Designing a minibinder against an alpha/beta hydrolase

The surface this binder covers is a stretch of loops and helices on an alpha/beta hydrolase family protein from Gammaproteobacteria, where hydrophobic side chains lie among charged ones. All the structures here are models, and whether a change strengthens, weakens or maintains binding is decided by computation, not by measurement.

The target's sequence is: MITNNIKEDIENAAEWFKKNLEILPLDKIAKQEEGVVSYSLWEAEHKSSNLIVLIHGTGAHKKWWYPIAPSLRKNSNVIALDLPGMGDSDHRESYTMSNFGDAITDIIEKEKSNLDVEKILIVGHSLGGHLAGYVSTVKKELIQGLIIIDTFIKPPDYDYEKAGNSGPLRMIKYYPDKLSILNRFRLMPKQECNNNWYLRYIAEHSIKEDAKGWRWKFDDGLFHRIQKLWGFEFSFDCPTLFLYGSESLLIRGEILKHISKTYGDKMHLREIKDAGHHVPLDQPLELIGIINKHMLEVE

The starting binder's sequence is: SLLAFFDDDDKDEEIDKLIDKVFRLFQKYFYLAAQGDEDDKGEEKKIERELKKLMSKLFSLFDDDDYDEVFFLFFFLFGF

Structure prediction before any mutation:
């Protein structure tokens, strides 16, 4: 349960969580024509040719991965990025599958050269899982493995474009104090989260203050400016795990049946018990184990 | 428990029930649309109209119209 007392939530946090947050990444940027992309690098504990790339979902940010990323460093370098329009990355005029993909691949290529990387695993949650699939398809030789977490993999003929462009751009909404905006933070789909300290951590990092008050870090016009993220056929040519929460309101029923029928011979589907859509928040330790194991198993 | 958009537990419970109903209807809509069968077009349109009614009801429960549109587009259109 998130409380109005930040110290109480932190004091109740698991020891592994607190220790991992003490292991700070290198803060880095990638400059692109359309804007700056913020990302974080944890170097492996010992020199390694392995790279794990962590990609967040819509409206989230790289800090969703900070509690997990340090536990991946034993055998791998680790990157977490803020997708364009989210976290500390620049807001843009438009967001497309290729624009998101270019942000990811540019960072991967830069750090592959910098760290002499040979083996790359992408881990993506929700939107990030969709983008991981995109990158692995358009850059087949670059990516050796995938983990896709609770992602609606849209069929090629799926079309919800019409609703995304209705109406004028919204003005930035400001809140008078930190508590008032934090009380508006919500996981979507809504779920209970037993790891309240994890939820508090990501909520605190989803907001910023400027001269007008408190606001969300993500682009207020994000959904108006997102263009077609469907009509793409994923190949899944590398070893791929598809993880979904047993309590997911999204990846269940007919959507899960469709994914299994369409992609079941190209990926291994694995249910994560006692997790909703936000698997990293609900089962972080199980996820750490799965990521580390999969990284060792991909060639 | 999670943060709520409103500090009214009854309103939050109504919102949660509507969101759950939207997800369940979307599953049925997707099932019919994915099959592409000619006999299902009428039922598909009925479900689409019901989803729009639930969407309007859901938005009416938020005090701030700026939240409502972004929340709905994020929640419904991108399947998160």
């Amino acid at each position: 349960m998130i409380t109005n007392n930040i110290k109480e939530d932190i004091e109740n946090a698991a020891e592994w969580f607190k220790k991992n947050l003490e292991i700070l990444p290198l803060d880095k940027i990638a400059k692109q024509e359309e804007g700056v992309v913020s990302y974080s690098l944890w170097e492996a504990e010992h020199k390694s040719s392995n790279l794990i790339v962590l990609i967040h979902g819509t409206g989230a940010h790289k800090k969703w991965w900070y509690p997990i990323a340090p536990s991946l460093r034993k055998n791998s370098n680790v990157i977490a990025l803020d997708l364009p329009g989210m976290g500390d990355s620049d807001h843009r005029e438009s967001y497309t599958m290729s624009n998101f993909g270019d942000a990811i691949t540019d960072i991967i290529e830069k750090e592959k050269s910098n760290l002499d990387v040979e083996k790359i695993l992408i881990v993506g949650h929700s939107l990030g899982g969709h983008l991981a699939g995109y990158v692995s398809t358009v850059k087949k030789e670059l990516i050796q493995g995938l983990i896709i977490i609770d992602t609606f993999i849209k069929p090629p003929d799926y079309d919800y474009e019409k609703a995304g462009n209705s109406g004028p751009l919204r003005m930035i909404k400001y809140y008078p104090d930190k508590l008032s905006i934090l009380n508006r933070f919500r996981l979507m789909p809504k779920q209970e989260c037993n790891n309240n300290w994890y939820l508090r951590y990501i909520a605190e990092h989803s907001i910023k203050e400027d001269a007008k008050g408190w606001r969300w870090k993500f682009d207020d016009g994000l959904f108006h400016r997102i263009q077609k993220l469907w009509g793409f056929e994923f190949s899944f040519d590398c070893p791929t795990l598809f993880l979904y929460g047993s309590e997911s309101l999204l990846i269940r029923g007919e959507i899960l049946k469709h994914i299994s029928k369409t992609y079941g011979d190209k990926m291994h589907l694995r249910e994560i018990k006692d997790a909703g859509h936000h698997v990293p928040l609900d089962q972080p330790l199980e996820l750490i184990g799965i990521i580390n194991k999969h990284m060792l198993e991909v060639e | 428990s999670l943060l709520a958009f409103f500090d009214d537990d009854d309103k939050d419970e109504e919102i949660d029930k509507l969101i759950d109903k939207v997800f369940r209807l979307f599953q049925k809509y997707f099932y019919l649309a994915a099959q592409g069968d000619e006999d299902d077009k009428g039922e598909e349109k009925k479900i689409e109209r019901e989803l729009k009614k639930l969407m309007s009801k859901l938005f009416s429960l938020f005090d701030d119209d700026d939240y409502d549109e972004v929340f709905f587009l994020f929640f419904f259109l991108f399947g998160f």

The binder has 80 residues, so higher numbers belong to the target, and lower-numbered target residues are marked as such. At the start, the binder's N-terminal loop lies along Asn183 to Gln191. In its first helix, Asp16 forms a salt bridge with Lys190, while Phe23, Phe26 and Phe30 cover a patch that includes Phe152, Leu250 and Ile255. Each variant is made from the incumbent, the best design so far, and compared with it.

1. What happens with serine in place of Ala34, in the first helix, and glutamine in place of the terminal Phe80? The pair is predicted to improve binding and is carried forward. Position 34 has no lasting target contact either way, and Gln80 gives up the phenylalanine's contact with Leu127 without finding a steady partner. The contacts do not explain the gain.

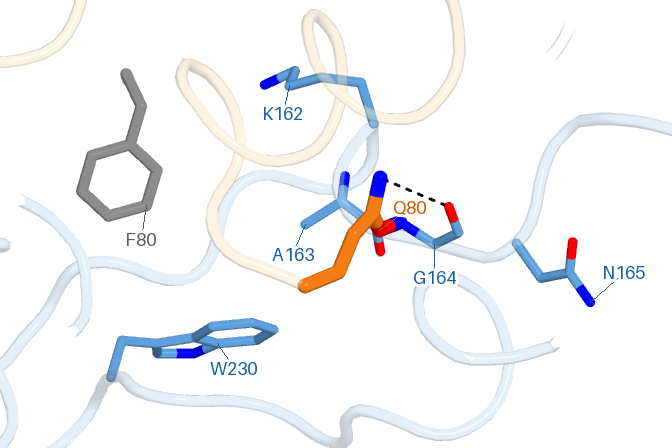
Glutamine in place of Phe80, with the old binder laid onto the new pose, shows the old side chain in gray, the new in orange, and target residues Lys162 to Asn165 and Trp230 in blue. Each close-up shows one of several predicted models, with close polar atoms joined by dashes; the text goes by what most predictions agree on, which may be fewer bonds.

2. What follows from valine in place of Leu3 and leucine in place of Phe5 in the N-terminal loop, lysine in place of Phe23 in the first helix, and leucine in place of Phe74 in the third? This is predicted to impair binding severely, and the incumbent stays. The variant cannot be placed reliably on the target. Phe23 had rested on Pro189, Leu249 and Leu250, a nonpolar patch that probably suits a charge poorly, but any of the four replacements could contribute.

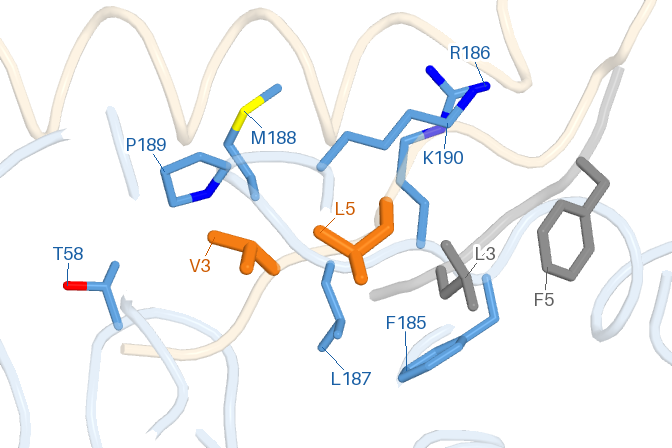
Valine and leucine in place of Leu3 and Phe5 are laid onto the earlier pose, near target residues Phe185 to Lys190.

3. How does the design fare with tyrosine in place of Ala33, in the first helix, and leucine in place of Glu48, in the second? Binding is predicted to improve, and both are kept. Alanine had no steady partner, whereas Tyr33 lies against Pro155 and Tyr158 and hydrogen-bonds to Asp157 and the backbone of Asp157 and Tyr158. A large ring with a polar tip seems to suit this loop. Position 48 also moves from Lys162 to Ala163 and the whole pose shifts, so the credit cannot be assigned.

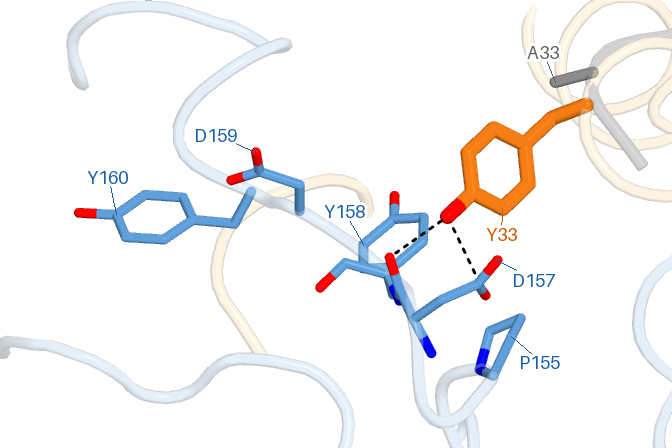
Tyrosine in place of Ala33 is shown with target residues Pro155 and Asp157 to Tyr160.

4. What about aspartate in place of Gln27, in the first helix, with phenylalanine in place of Asp68, serine in place of Phe71 and isoleucine in place of Phe72, in the third? The set is predicted to improve binding and joins the incumbent. Phe68 trades a salt bridge with Arg170 for packing against that residue, Phe218, Phe223 and the target's Gly59. The smaller Ser71 and Ile72 touch less than before, but both retain Phe223. Asp27 loses a hydrogen bond to the Arg252 backbone and keeps one to that of Glu254, despite their like charges. Burying the new ring may drive the gain, though no variant isolates it.

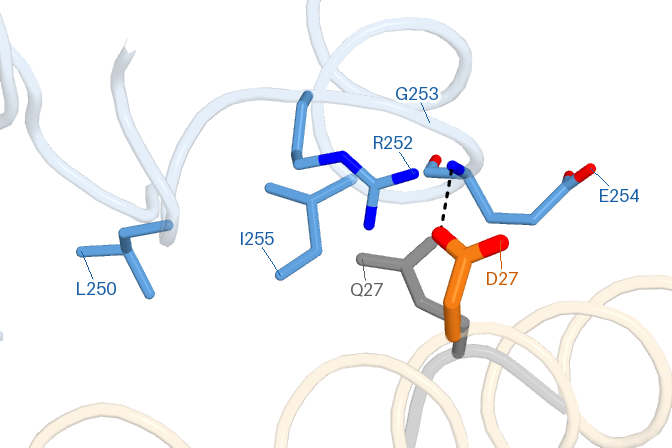
Aspartate in place of Gln27 is shown with target residues Leu250 and Arg252 to Ile255.

5. What comes of leucine in place of Glu44 in the second helix, valine in place of Phe62 in the following loop, and leucine in place of Phe68 and alanine in place of Glu69 in the third helix? These are predicted to impair binding and are dropped. Leu68 retains only Phe218 of the ring's partners, and position 44 loses its salt bridge with Lys162. Positions 62 and 69 make marginal contact at most, before or after. The thinner packing at 68 is a plausible cause, as is the lost charge pair.

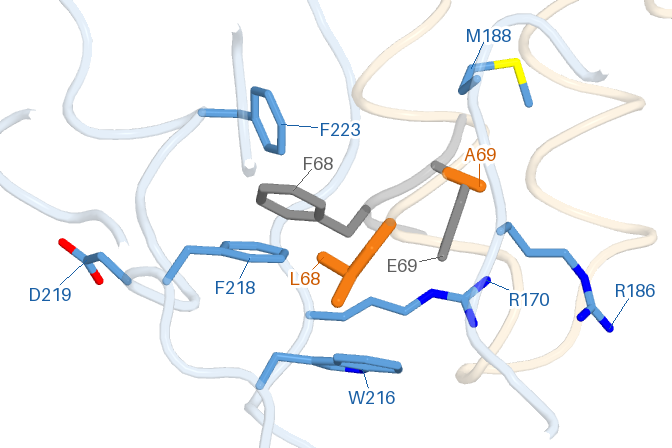
Leucine and alanine in place of Phe68 and Glu69 are shown with target residues including Arg170, Arg186, Phe218 and Phe223.

6. How does binding respond to leucine in place of Asp27, in the first helix, and glutamate in place of Asp66, in the third? The prediction is a large impairment, so neither is kept. Leu27 touches Arg252 and Ile255, but its side chain cannot make the hydrogen bond to the Glu254 backbone that glutamine and aspartate both made. The longer Glu66 leaves the salt bridge with Arg184 for Lys173 and Tyr175. Either lost polar link could outweigh the relief of charge repulsion at 27.

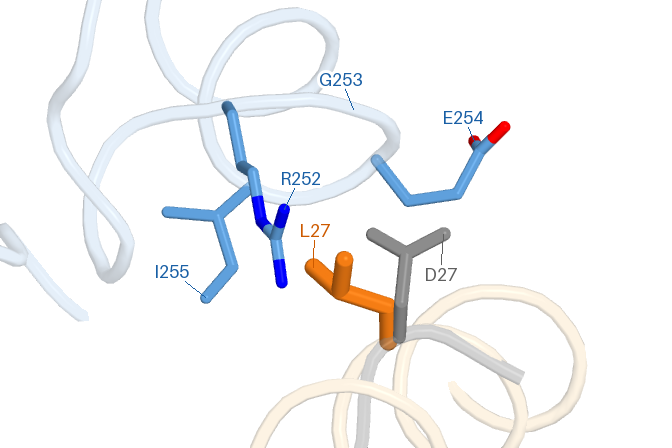
Leucine in place of Asp27 is shown with target residues Arg252 to Ile255.

7. What do tryptophan in place of Glu69 and tyrosine in place of Gly79, both in the third helix, bring? Together they are predicted to improve binding, and both are adopted. Both old residues only grazed the target. Trp69 now fits against Phe185, Arg186, Trp216 and Phe218 and hydrogen-bonds to the Arg184 backbone, while Tyr79 rests on Tyr160. The rings appear to fill underused space beside the target's own aromatics.

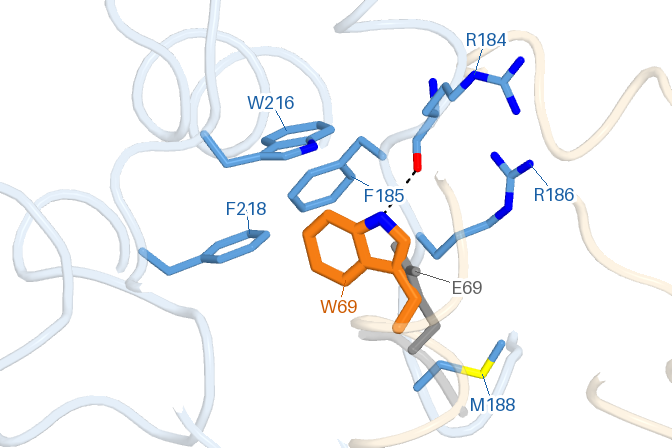
Tryptophan in place of Glu69 is shown with target residues Arg184 to Arg186, Met188, Trp216 and Phe218.

8. What is the effect of lysine in place of Asp37, in the loop after the first helix, and histidine in place of Phe75, in the third? Predicted binding is about the same, and the incumbent stands. Position 37 stays clear of the target with either charge. His75 retains Phe223 and Ile226 but loses Leu229 and the target's Thr58, suggesting that a smaller, more polar ring covers enough of this site.

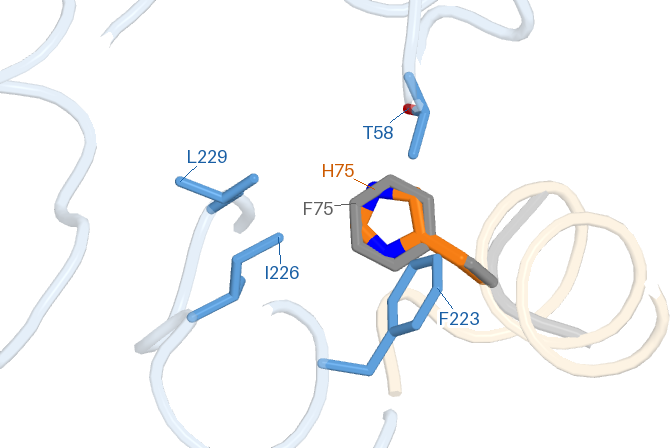
Histidine in place of Phe75 is shown with target residues Thr58, Phe223, Ile226 and Leu229.

9. And asparagine in place of both Leu2 and Ala4, in the N-terminal loop? This is predicted to leave binding essentially unchanged and is not adopted. Neither position holds the target steadily before or after, which probably explains the indifference. Leu3 slips off Phe185 at no evident cost.

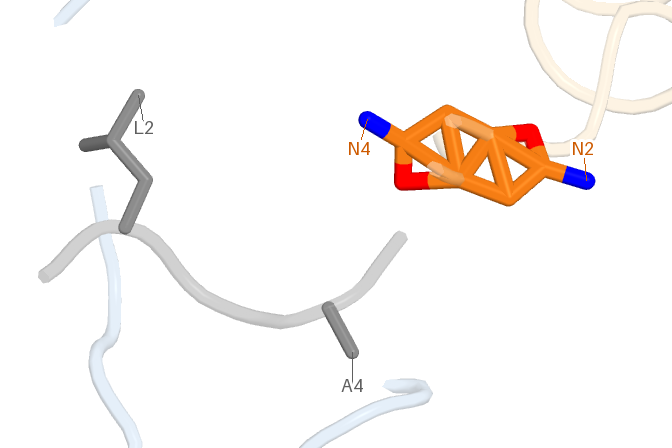
Asparagines in place of Leu2 and Ala4 are shown with the old binder laid onto the new pose and no target residue near enough to draw.

10. What results from glutamate in place of Phe74, in the third helix, and isoleucine in place of the terminal Gln80? No real change in binding is predicted, so the incumbent remains. Phe74 lay along Ala163 to Asn165, while glutamate keeps Ala163 and hydrogen-bonds to the Gly164 backbone. Gln80, which by now hydrogen-bonds to His130, gives way to an isoleucine that packs on Leu127, His130 and Leu229 and bonds to Lys154 through its backbone. Polar and nonpolar contacts seem to trade about evenly.

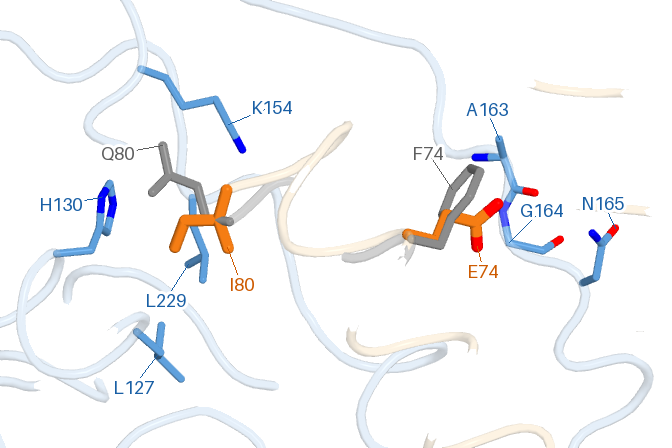
Isoleucine in place of Gln80 and glutamate in place of Phe74 are shown with target residues including Leu127, His130, Lys154, Ala163 and Gly164.

11. Where does asparagine in place of both Trp69 and Tyr79, in the third helix, lead? It is predicted to impair binding and is discarded. Asn69 touches Met188 instead of the tryptophan's aromatic partners and loses the bond to Arg184. Asn79 leaves Tyr160 and just brushes Lys154. Small amides apparently cannot stand in for the two rings, though their separate worth is unresolved.

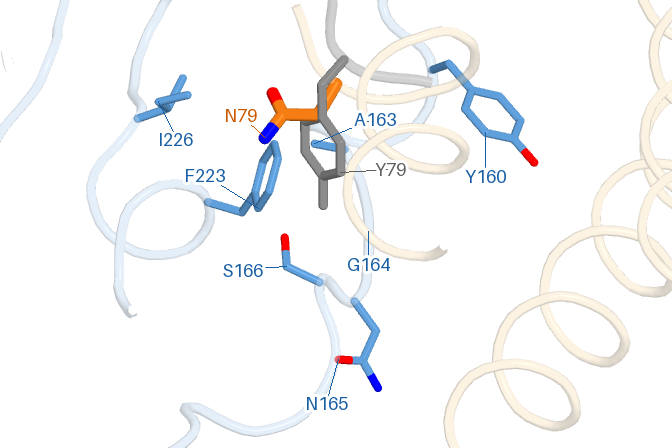
Asparagine in place of Tyr79 is shown with target residues including Tyr160, Ala163 to Ser166 and Phe223.

12. What changes with tryptophan in place of Tyr33, in the first helix, and histidine in place of Lys52, in the second? Binding is predicted to hold level, and the variant is set aside. Trp33 gives up the tyrosine's backbone hydrogen bonds but spreads over Pro155, Asp157 and Tyr158, so broader packing may compensate. His52 still touches Ala163, bonding to its backbone instead of that of Lys162.

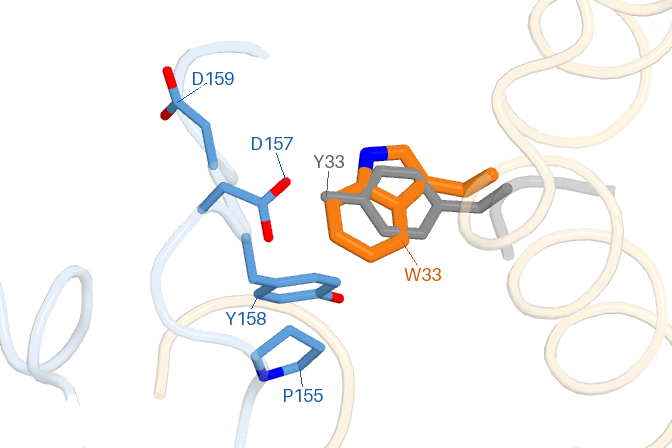
Tryptophan in place of Tyr33 is shown with target residues Pro155 and Asp157 to Asp159.

13. What of proline in place of Phe62, in the loop before the third helix, and arginine in place of Phe74, within that helix? The pair is predicted to impair binding greatly and is rejected. No dependable pose emerges. Phe62 had rested on Met188, and proline both removes that ring and restricts the backbone. Since position 74 tolerated glutamate, proline is the likelier cause, but arginine is not cleared.

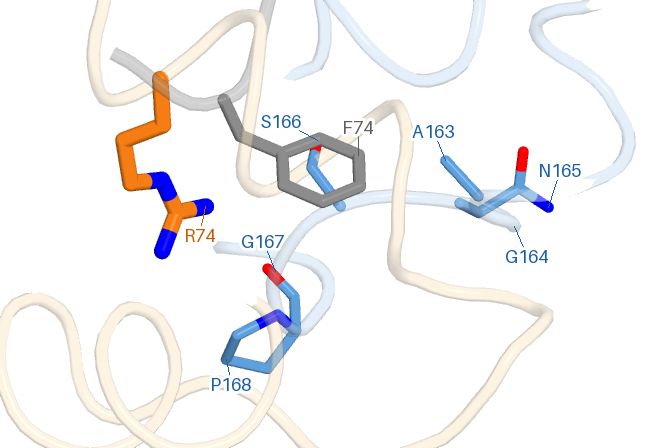
Arginine in place of Phe74 is laid onto the earlier pose, near target residues Ala163 to Pro168.

14. How do tyrosine in place of Leu3, in the N-terminal loop, and arginine in place of Tyr67, in the third helix, perform? They are predicted to make little difference to binding and are not retained. Tyr3 leaves Phe185, keeps Leu199, and reaches Glu192, Cys193 and the target's Met1, hydrogen-bonding to the Cys193 backbone. Position 67 moves from Pro168 to the like-charged Arg170. A gain and a penalty may cancel, or both may be minor.

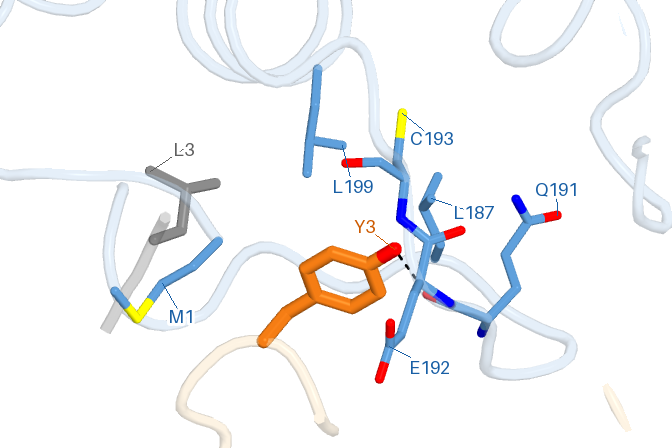
Tyrosine in place of Leu3 is shown with the old binder laid onto the new pose, near target residues including Met1, Glu192, Cys193 and Leu199.

15. What happens with histidine in place of Phe26, in the first helix, and leucine in place of Trp69, in the third? The variant is predicted to impair binding, and the incumbent is kept. His26 preserves the contacts with Phe152 and Ile255 and adds a hydrogen bond to Tyr158. Leu69 retains only Arg186, and Asp66 loses its salt bridge with that residue. This points toward position 69, where hydrophobicity alone may not replace the tryptophan's reach.

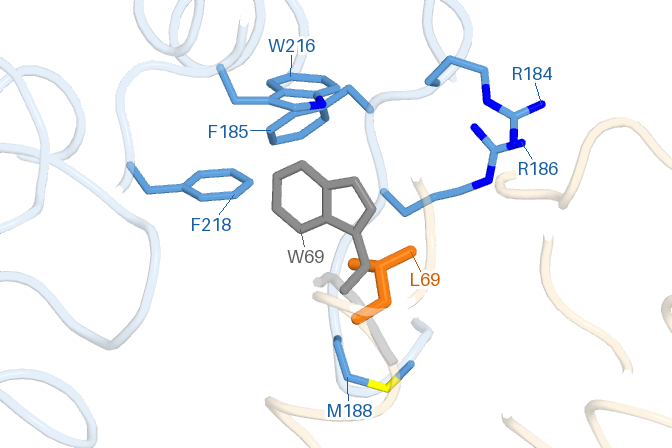
Leucine in place of Trp69 is shown with target residues Arg184 to Arg186, Met188, Trp216 and Phe218.

16. What follows from alanine in place of Glu44, in the second helix, and lysine in place of Phe74, in the third? Predicted binding is about even with the incumbent, which stays. Glu44 no longer has a steady partner, nor does alanine. Lys74 exchanges the ring's packing for hydrogen bonds to Ser166 and the Gly164 backbone. This site evidently accepts either charge, which casts further suspicion on proline at 62.

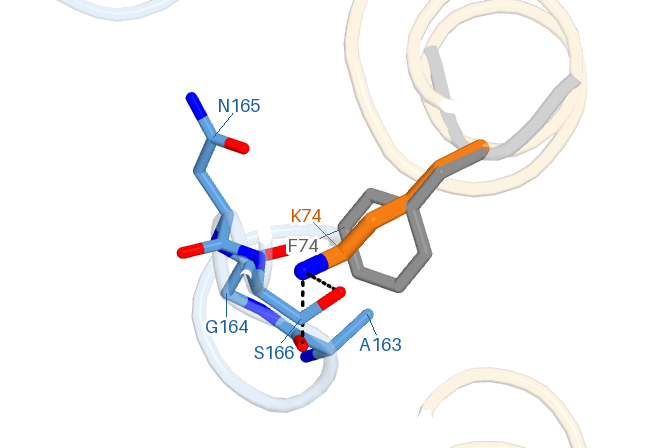
Lysine in place of Phe74 is shown with target residues Ala163 to Ser166.

17. What about leucine in place of both Phe6, in the N-terminal loop, and Phe26, in the first helix? This is predicted to impair binding sharply, and neither is kept. Phe6 had touched Lys190, and Phe26 had touched Phe152 and Ile255, but neither leucine holds the target. The salt bridge from Asp16 to Lys190 and the contact of Phe23 with Pro189 also disappear. Histidine preserved the contacts at 26, so a flat ring may matter there, although the change at 6 could share the blame.

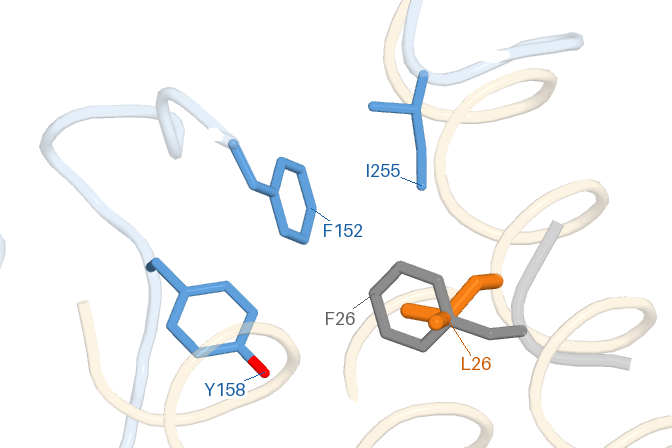
Leucine in place of Phe26 is shown with target residues Phe152, Tyr158 and Ile255.

The best design is variant 7, which carries the replacements from variants 1, 3 and 4 as well as its own. It is predicted to bind far better than the start, with a confidently modelled interface.

Its sequence is: SLLAFFDDDDKDEEIDKLIDKVFRLFDKYFYLYSQGDEDDKGEEKKILRELKKLMSKLFSLFDDDDYFWVSILFFFLFYQ

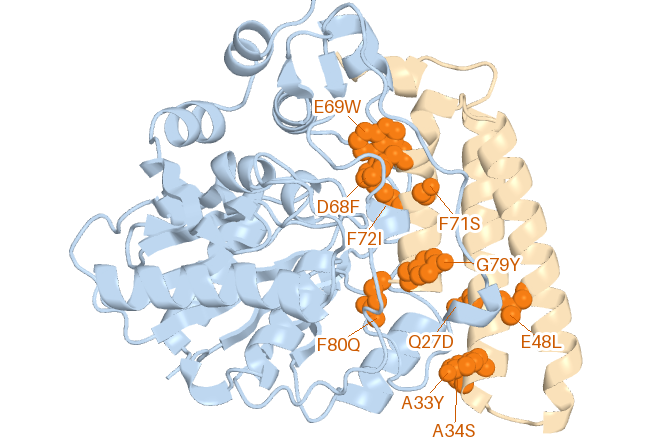
The whole final complex shows the target in pale blue, the binder in pale orange, and side chains that differ from the start as orange spheres.

For this target, the predictions favor aromatic side chains along two binder helices. In the first, Phe23, Phe26 and Phe30 cover the hydrophobic surface around Phe152, Leu250 and Ile255, and tyrosine or tryptophan at 33 meets Tyr158. In the third, Phe68 and Trp69 lie against the target's Phe185, Trp216, Phe218 and Phe223, while Tyr79 meets Tyr160. Polar support comes from a hydrogen-bonding side chain at 27 and from aspartates at 16, 63, 65 and 66, facing target lysines and arginines. Positions 2, 4, 37, 44, 74 and 80 appear permissive.

The predictions argue against shrinking the rings at 6, 26, 68, 69 and 79, and against lysine at 23, leucine at 27, proline at 62 or glutamate at 66. Each was tried only alongside other replacements, so these cautions remain inferences.